Target, a DUF2203 family protein from Actinomycetota: MSEEEEKPIRHFSAEEANALLPSVAPLVEELRDAHALMEERQDEVTESIPTNGGGAVHREFREATSRAAKALGGLEELGLVVRDPSSGLVDFPAVREGQEVFLCWRLGEPSVAWFHPPETGFAGREPL

Starting nanobody, numbered sequentially along its chain: EVQLVESGGGLVQAGGSLRLSCVASGITYKLLRIAWYRQPPGNERDWVATILFGIANYADSVKGRFTVSRDNAKNTLYLQMNSLEPEDTATYYCWDRQLRIWGQGTLVTVSS

Every structure and binding outcome here was computed, and none was measured.

## Step 1: T28Y, L52E, W95N

Consider T28Y, L52E and W95N, which together lowered predicted affinity relative to the starting sequence. The variant had no reliable pose and was dropped. In CDR1, T28 had made no lasting contact. L52 in CDR2 had grazed the target's A69 and L72, and W95 in CDR3 had rested against target E5. Placing a charge beside nonpolar residues may have hurt, as may losing the large ring.

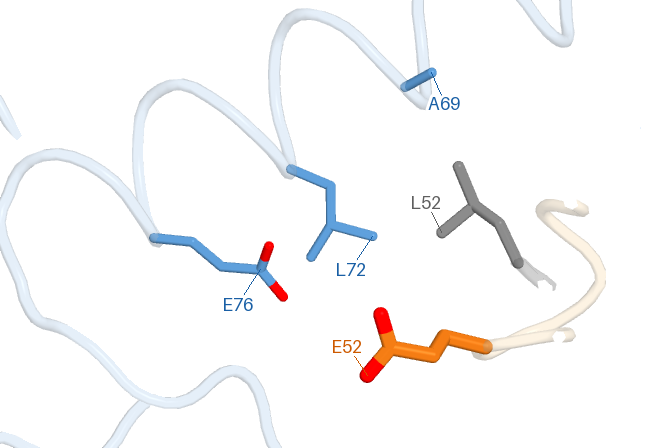
L52E near target A69, L72 and E76, with the old side chain gray, the new one orange and target residues blue. In every panel, a dashed line is a polar contact in that particular model; a bond that most other predictions lack is treated as absent in the text.

## Step 2: K30E, F53L, R97K

Predicted affinity increased following K30E, F53L and R97K. The smaller L53 kept contact with the target's helical H35, A68 and L72 but let go of L31 and M38. K97 touched target E76 without arginine's salt bridge, and neither residue at binder position 30 made steady contact. Meanwhile, binder Y29 gained a hydrogen bond to target R83. No single mutation could be credited, and all three entered the parent sequence.

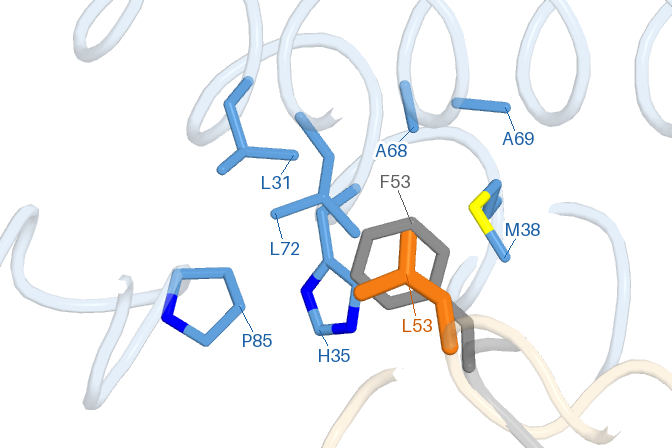
F53L among target L31, H35, M38, A68 and L72.

## Step 3: G26T, R33A

Bottom line on G26T and R33A, both in CDR1: predicted binding was about the same. Alanine gave up the salt bridge to target E76, but binder K97 formed one instead, perhaps compensating. T26 settled against target E119, and the hydrogen bond to target R83 passed from binder Y29 to the T28 backbone. The parent sequence stayed as it was.

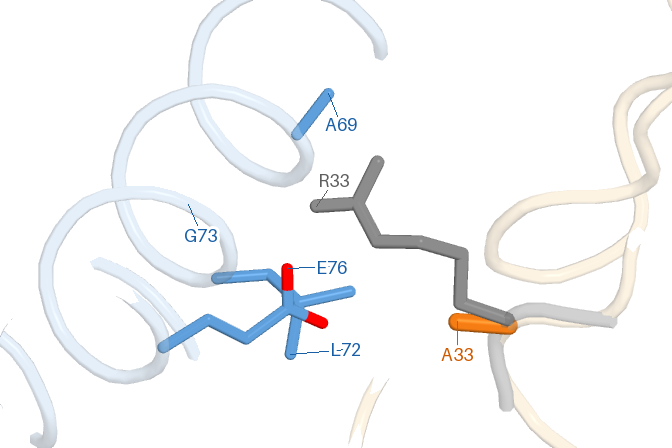
R33A near target L72 and E76.

## Step 4: W95Y, Q98I

W95Y and Q98I greatly weakened predicted binding, leaving no trustworthy pose, and were discarded. W95 had only brushed target E5. Q98 had done more, lying against target E76 and V81 and hydrogen bonding to the V82 backbone. Isoleucine has no polar side chain for such a bond, making it the likelier culprit.

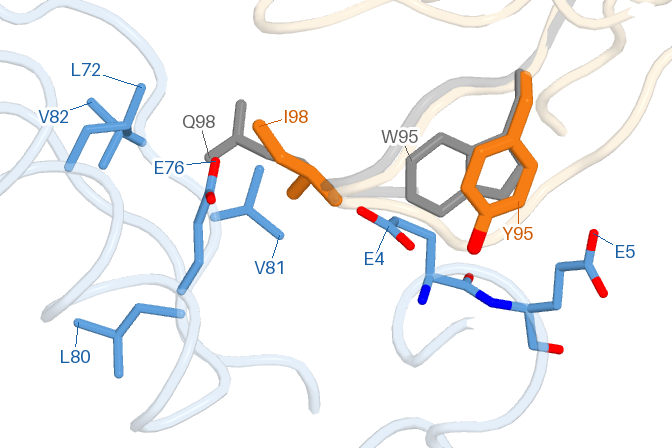
Q98I and W95Y laid onto the earlier pose, with target E5, E76, V81 and V82.

## Step 5: Y29E, Q98Y

Relative to the parent sequence, Y29E with Q98Y was predicted to bind far worse. This variant could not be placed with confidence and was set aside. Y29 had leaned on target R83 and hydrogen bonded to it. Glutamate could pair with arginine in principle but lacks the ring, while tyrosine may have been too bulky for glutamine's spot by target V82.

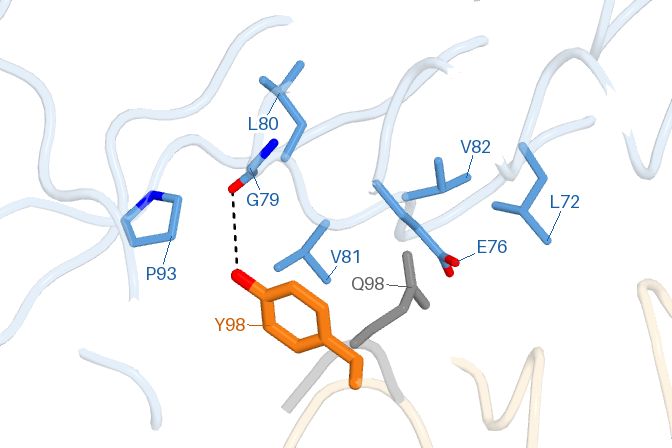
Q98Y near target E76, V81 and V82.

## Step 6: A56I, K97R

Consider A56I and K97R: modelled affinity fell far below that of the parent sequence, which was kept. No dependable pose emerged, and the old contacts did not explain why. A56 in CDR2 had no steady partner, and arginine at 97 had formed a salt bridge with target E76 in the starting design.

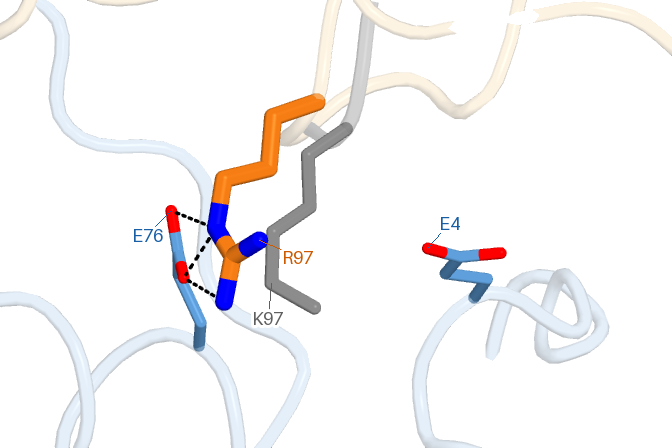
K97R near target E4 and E76.

## Step 7: T28G, G54A

Predicted affinity rose sharply following T28G and G54A, and the pose shifted. T28 had skimmed target E119, whereas G28 hydrogen bonded through its backbone to R83 on a target strand. Binder E30 formed a backbone-to-backbone bond with R83 too, despite nearing the like charges of target E39 and D84. In CDR2, A54 reached target F61, where glycine had made no steady contact.

These gains apparently outweighed the loss of the binder's Y29 hydrogen bond and of its I55 and K97 contacts with target M38 and E76, respectively. Both mutations joined the parent sequence, their separate effects unknown.

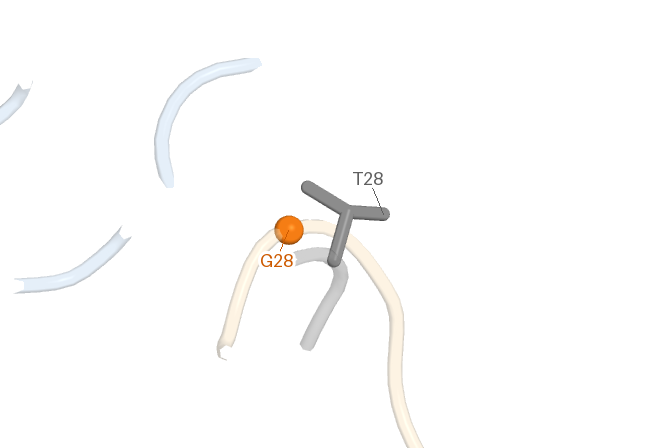
T28G with the old binder laid onto the new pose, and no target residue close enough to draw.

## Step 8: L53F, K97R

Bottom line on L53F and K97R: much poorer predicted binding, so neither was kept. Locally, both reversions looked attractive. F53 reached target L31 and H35, though it left A69, and R97 regained its salt bridge with target E76. But binder G28, Y29 and E30 all lost their hold on target R83, suggesting that the larger side chains came at CDR1's expense.

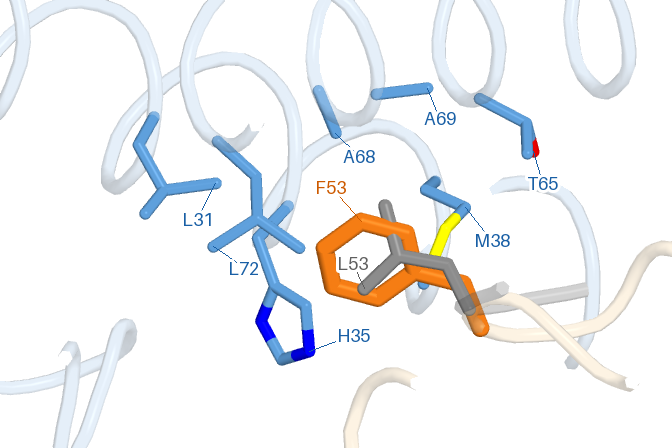
L53F among target L31, H35, M38, A68, A69 and L72.

## Step 9: L99Y

L99Y alone greatly weakened predicted binding and was rejected. Leucine in CDR3 had rested on target V81, a natural nonpolar pairing. Tyrosine lay against target R83 instead, and the backbone bonds from binder G28 and E30 to that residue vanished, along with binder Q98's packing against target V82. The ring probably intruded on CDR1's docking site.

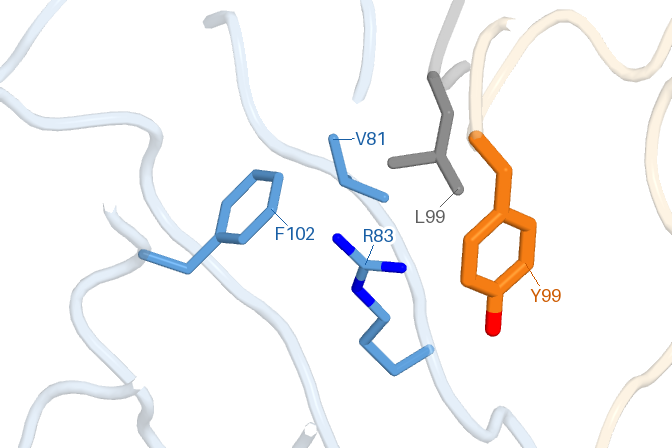
L99Y with target V81, R83 and F102.

## Step 10: L52I, L99A

Relative to the parent sequence, L52I with L99A was expected to bind far worse. It yielded no credible pose and went no further. L52 had touched target A69, and L99 had covered target V81. Isoleucine preserves size and greasiness, so the likelier problem was an alanine too short to reach V81.

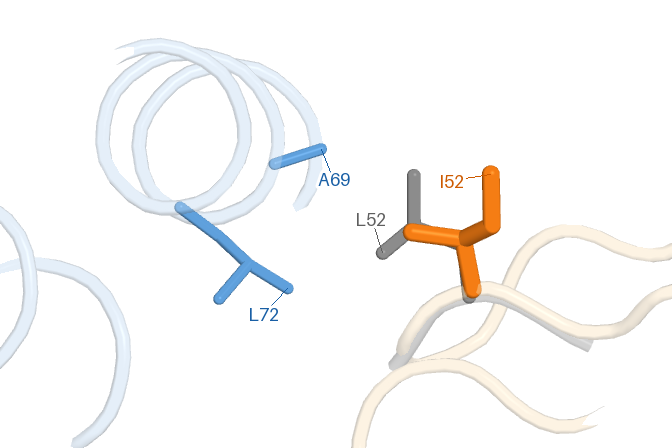
L52I beside target A69 and L72.

## Step 11: R33H

Consider R33H, which raised predicted affinity over the parent sequence. Arginine had formed a salt bridge with target E76, whereas histidine hydrogen bonded to that glutamate and nestled against it. A compact polar ring may fit this helix surface better than a long, flexible charge. H33 was carried forward.

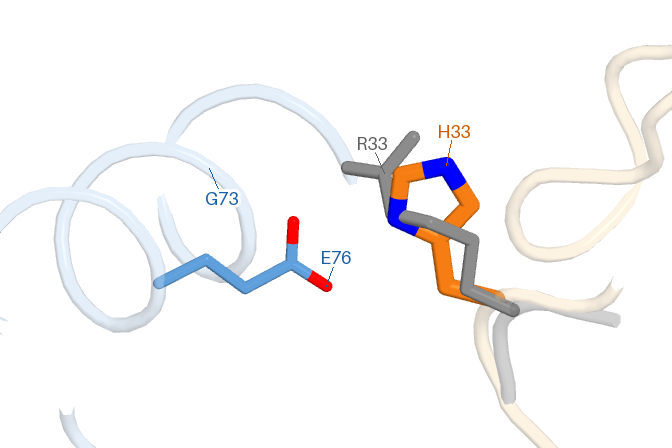
R33H beside target G73 and E76.

## Step 12: L52I, I55D, L99I

Predicted affinity decreased following L52I, I55D and L99I, and the parent sequence stood. I52 kept target A69 but lost L72, while D55 touched target A69 as well as T65. I99 only grazed target V81 and R83. Binder L53 gained target H35, but backbone bonds from binder G28 to target R83 and binder E1 to target E119 disappeared. Looser packing at 99 or the new charge at 55 could have been responsible.

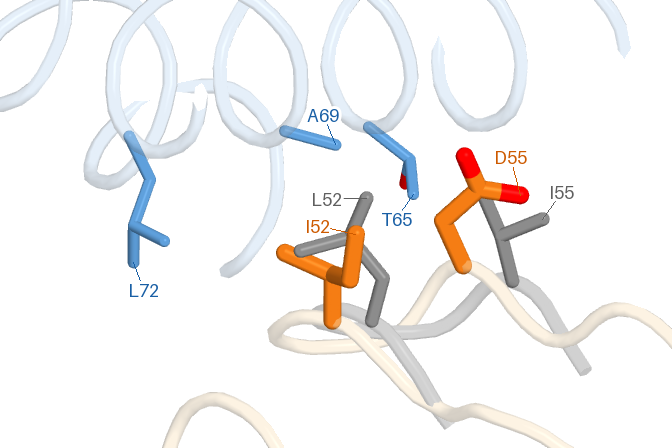
L52I and I55D along target T65, A69 and L72.

## Step 13: G28E, L52I, K97R

Bottom line on G28E, L52I and K97R: predicted binding was essentially unaffected, and none was adopted. E28 preserved the backbone bond to target R83, so that bond did not require glycine. I52 loosened against target A69 and L72, while R97 found a salt bridge with target E6. Binder E30 gained a hydrogen bond to target H35 as binder E1 lost its bond to target E119. The changes may simply have balanced.

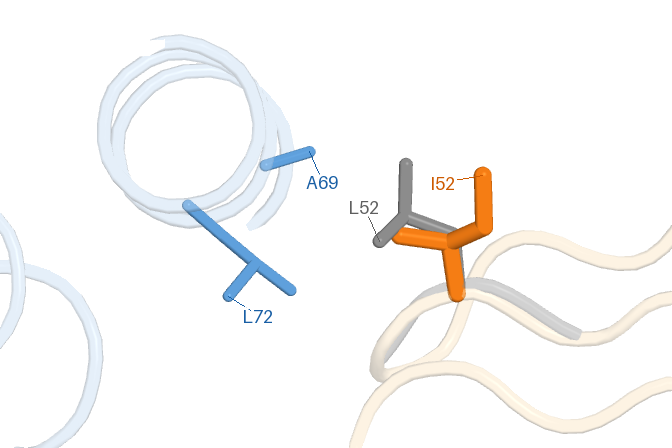
L52I near target A69 and L72.

## Step 14: E30Y, R100L

E30Y and R100L weakened predicted binding and were not retained. Y30 removed the like-charge pairing with target E39 and D84 and kept its backbone bond to R83, although binder G28 lost its own. In CDR3, L100 still touched target I9 but gave up arginine's salt bridge to E6 and hydrogen bond to the K7 backbone. Those losses plausibly outweighed any relief from repulsion.

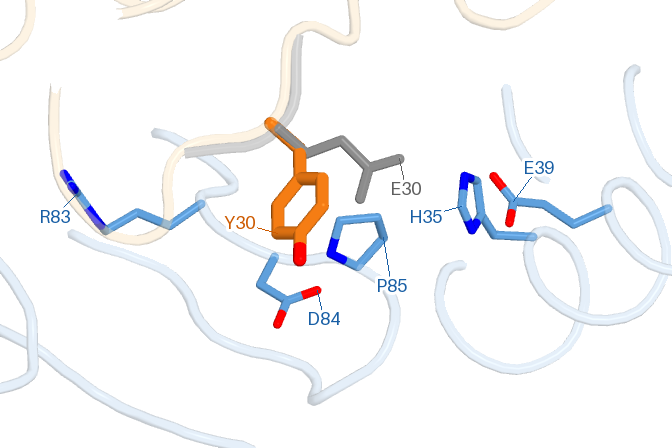
E30Y near target E39, R83, D84 and P85.

## Step 15: L32D, L53S, R100G

Relative to the parent sequence, L32D, L53S and R100G together were predicted to bind far worse, with no convincing pose, and were abandoned. L32 in CDR1 had sat among target L72, V82 and P85, and L53 against target M38, A68, A69 and L72. Small polar replacements probably suited this greasy surface poorly, and glycine also removed the side chain that had gripped the target's N-terminal loop.

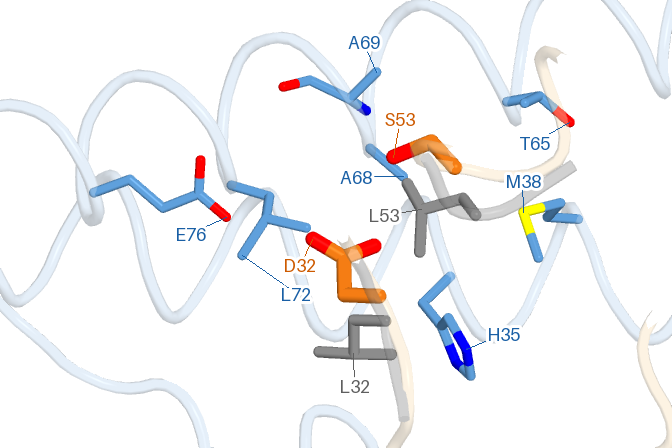
L53S and L32D laid onto the earlier pose, with target M38, A68, A69 and L72.

## Step 16: E30K, A56T, Q98N

Consider E30K, A56T and Q98N, which lowered predicted affinity and left the parent sequence in place. K30 removed the like-charge pairing and kept its backbone bond to target R83, while T56, like alanine, made no steady contact. The shorter N98 still bonded to the target's V82 backbone but no longer lay against E76 or V82. That looser fit, and the loss of binder G28's bond to target R83, may explain the decline.

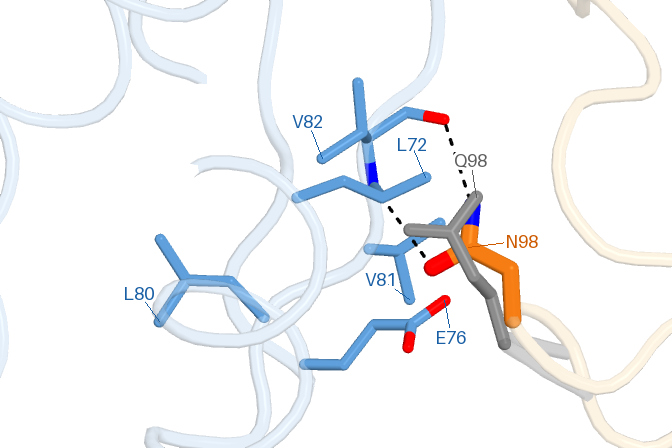
Q98N near target E76, V81 and V82.

## Step 17: L52I

Predicted affinity was roughly maintained following L52I alone, so leucine stayed. Isoleucine made lighter contact with target A69 and L72, and binder framework residue N72 lost a hydrogen bond to target E39. This tolerance suggested that the accompanying mutations drove the losses in steps 10 and 12.

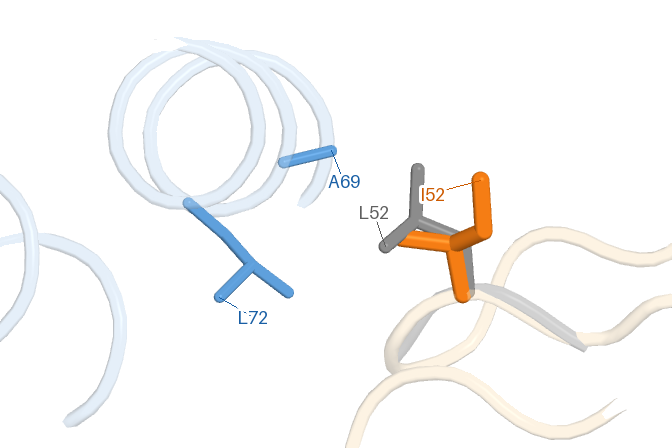
L52I next to target A69 and L72.

## Step 18: I34M, I55D

Bottom line on I34M and I55D: poorer predicted binding, and no change to the parent sequence. Position 34 in CDR1 made no steady contact either way, while D55 largely withdrew from target T65. Binder G28, Y29 and E30 also lost their contacts with target R83. I55D had now appeared in two weaker variants, hinting that this spot prefers a nonpolar residue, though it was never tested alone.

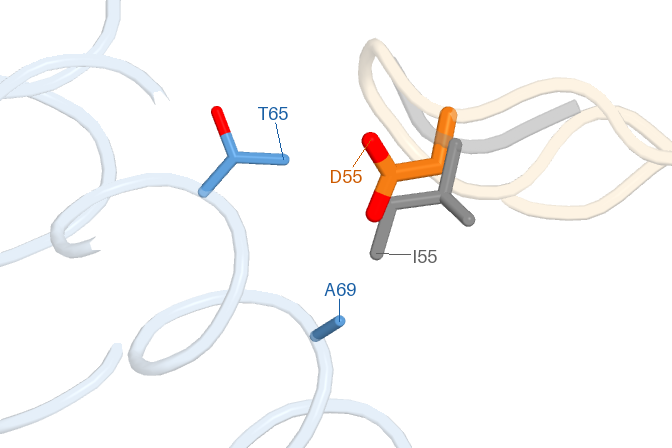
I55D near target T65 and A69.

## Step 19: L53F, A56T, Q98N

L53F, A56T and Q98N greatly weakened predicted binding and were left out. The binder took a different pose, with F53 trading target A68 and A69 for L31, H35 and P85. N98 abandoned target V81 and V82 for G73 and a hydrogen bond to E76, and T56 had no steady partner. Since A56T and Q98N did less harm in step 16, suspicion fell on the bulky phenylalanine.

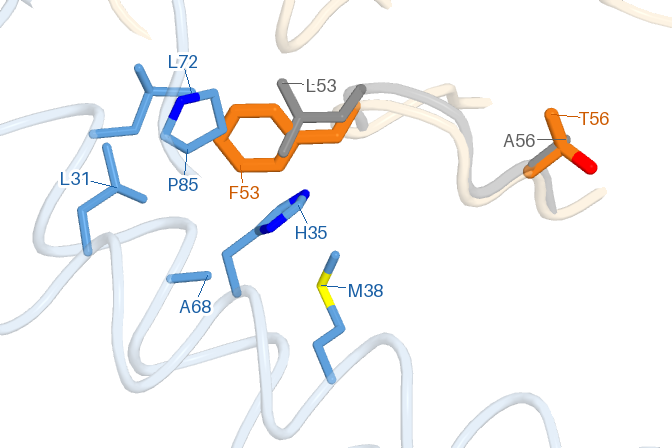
L53F and A56T with the old binder laid onto the new pose, showing target L31, H35, M38, L72 and P85.

## What the predictions favor

The best design came from step 11 and carried T28G, K30E, R33H, F53L, G54A and R97K. It had a confidently modelled interface and was predicted to bind far better than the start.

Final sequence: EVQLVESGGGLVQAGGSLRLSCVASGIGYELLHIAWYRQPPGNERDWVATILLAIANYADSVKGRFTVSRDNAKNTLYLQMNSLEPEDTATYYCWDKQLRIWGQGTLVTVSS

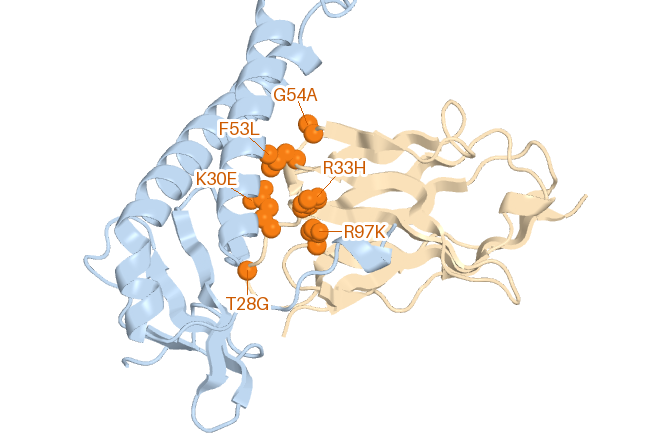
The final complex, with the target pale blue, the binder pale orange and side chains that differ from the start as orange spheres.

The predictions favor a CDR1 whose backbone at 28 and 30 bonds to target R83, with Y29 alongside. Losing one or both bonds repeatedly accompanied weaker predicted binding, while variants that removed binder E30's nearby charge repulsion brought no net gain.

On the target's helices, they favor moderate nonpolar side chains: leucine at binder 32 and 53, leucine or isoleucine at 52, alanine at 54 against target F61, and isoleucine at 55 against target T65. Histidine at binder 33 is preferred over arginine opposite target E76. In CDR3, they favor Q98 bonding to the target's V82 backbone, L99 covering target V81, and R100 holding target E6 and K7.

They argue against tyrosine at binder 99 and, less certainly because the mutations came in groups, against phenylalanine at 53, replacing Q98 or R100, shrinking L99, or putting acidic or small polar residues on the nonpolar patch.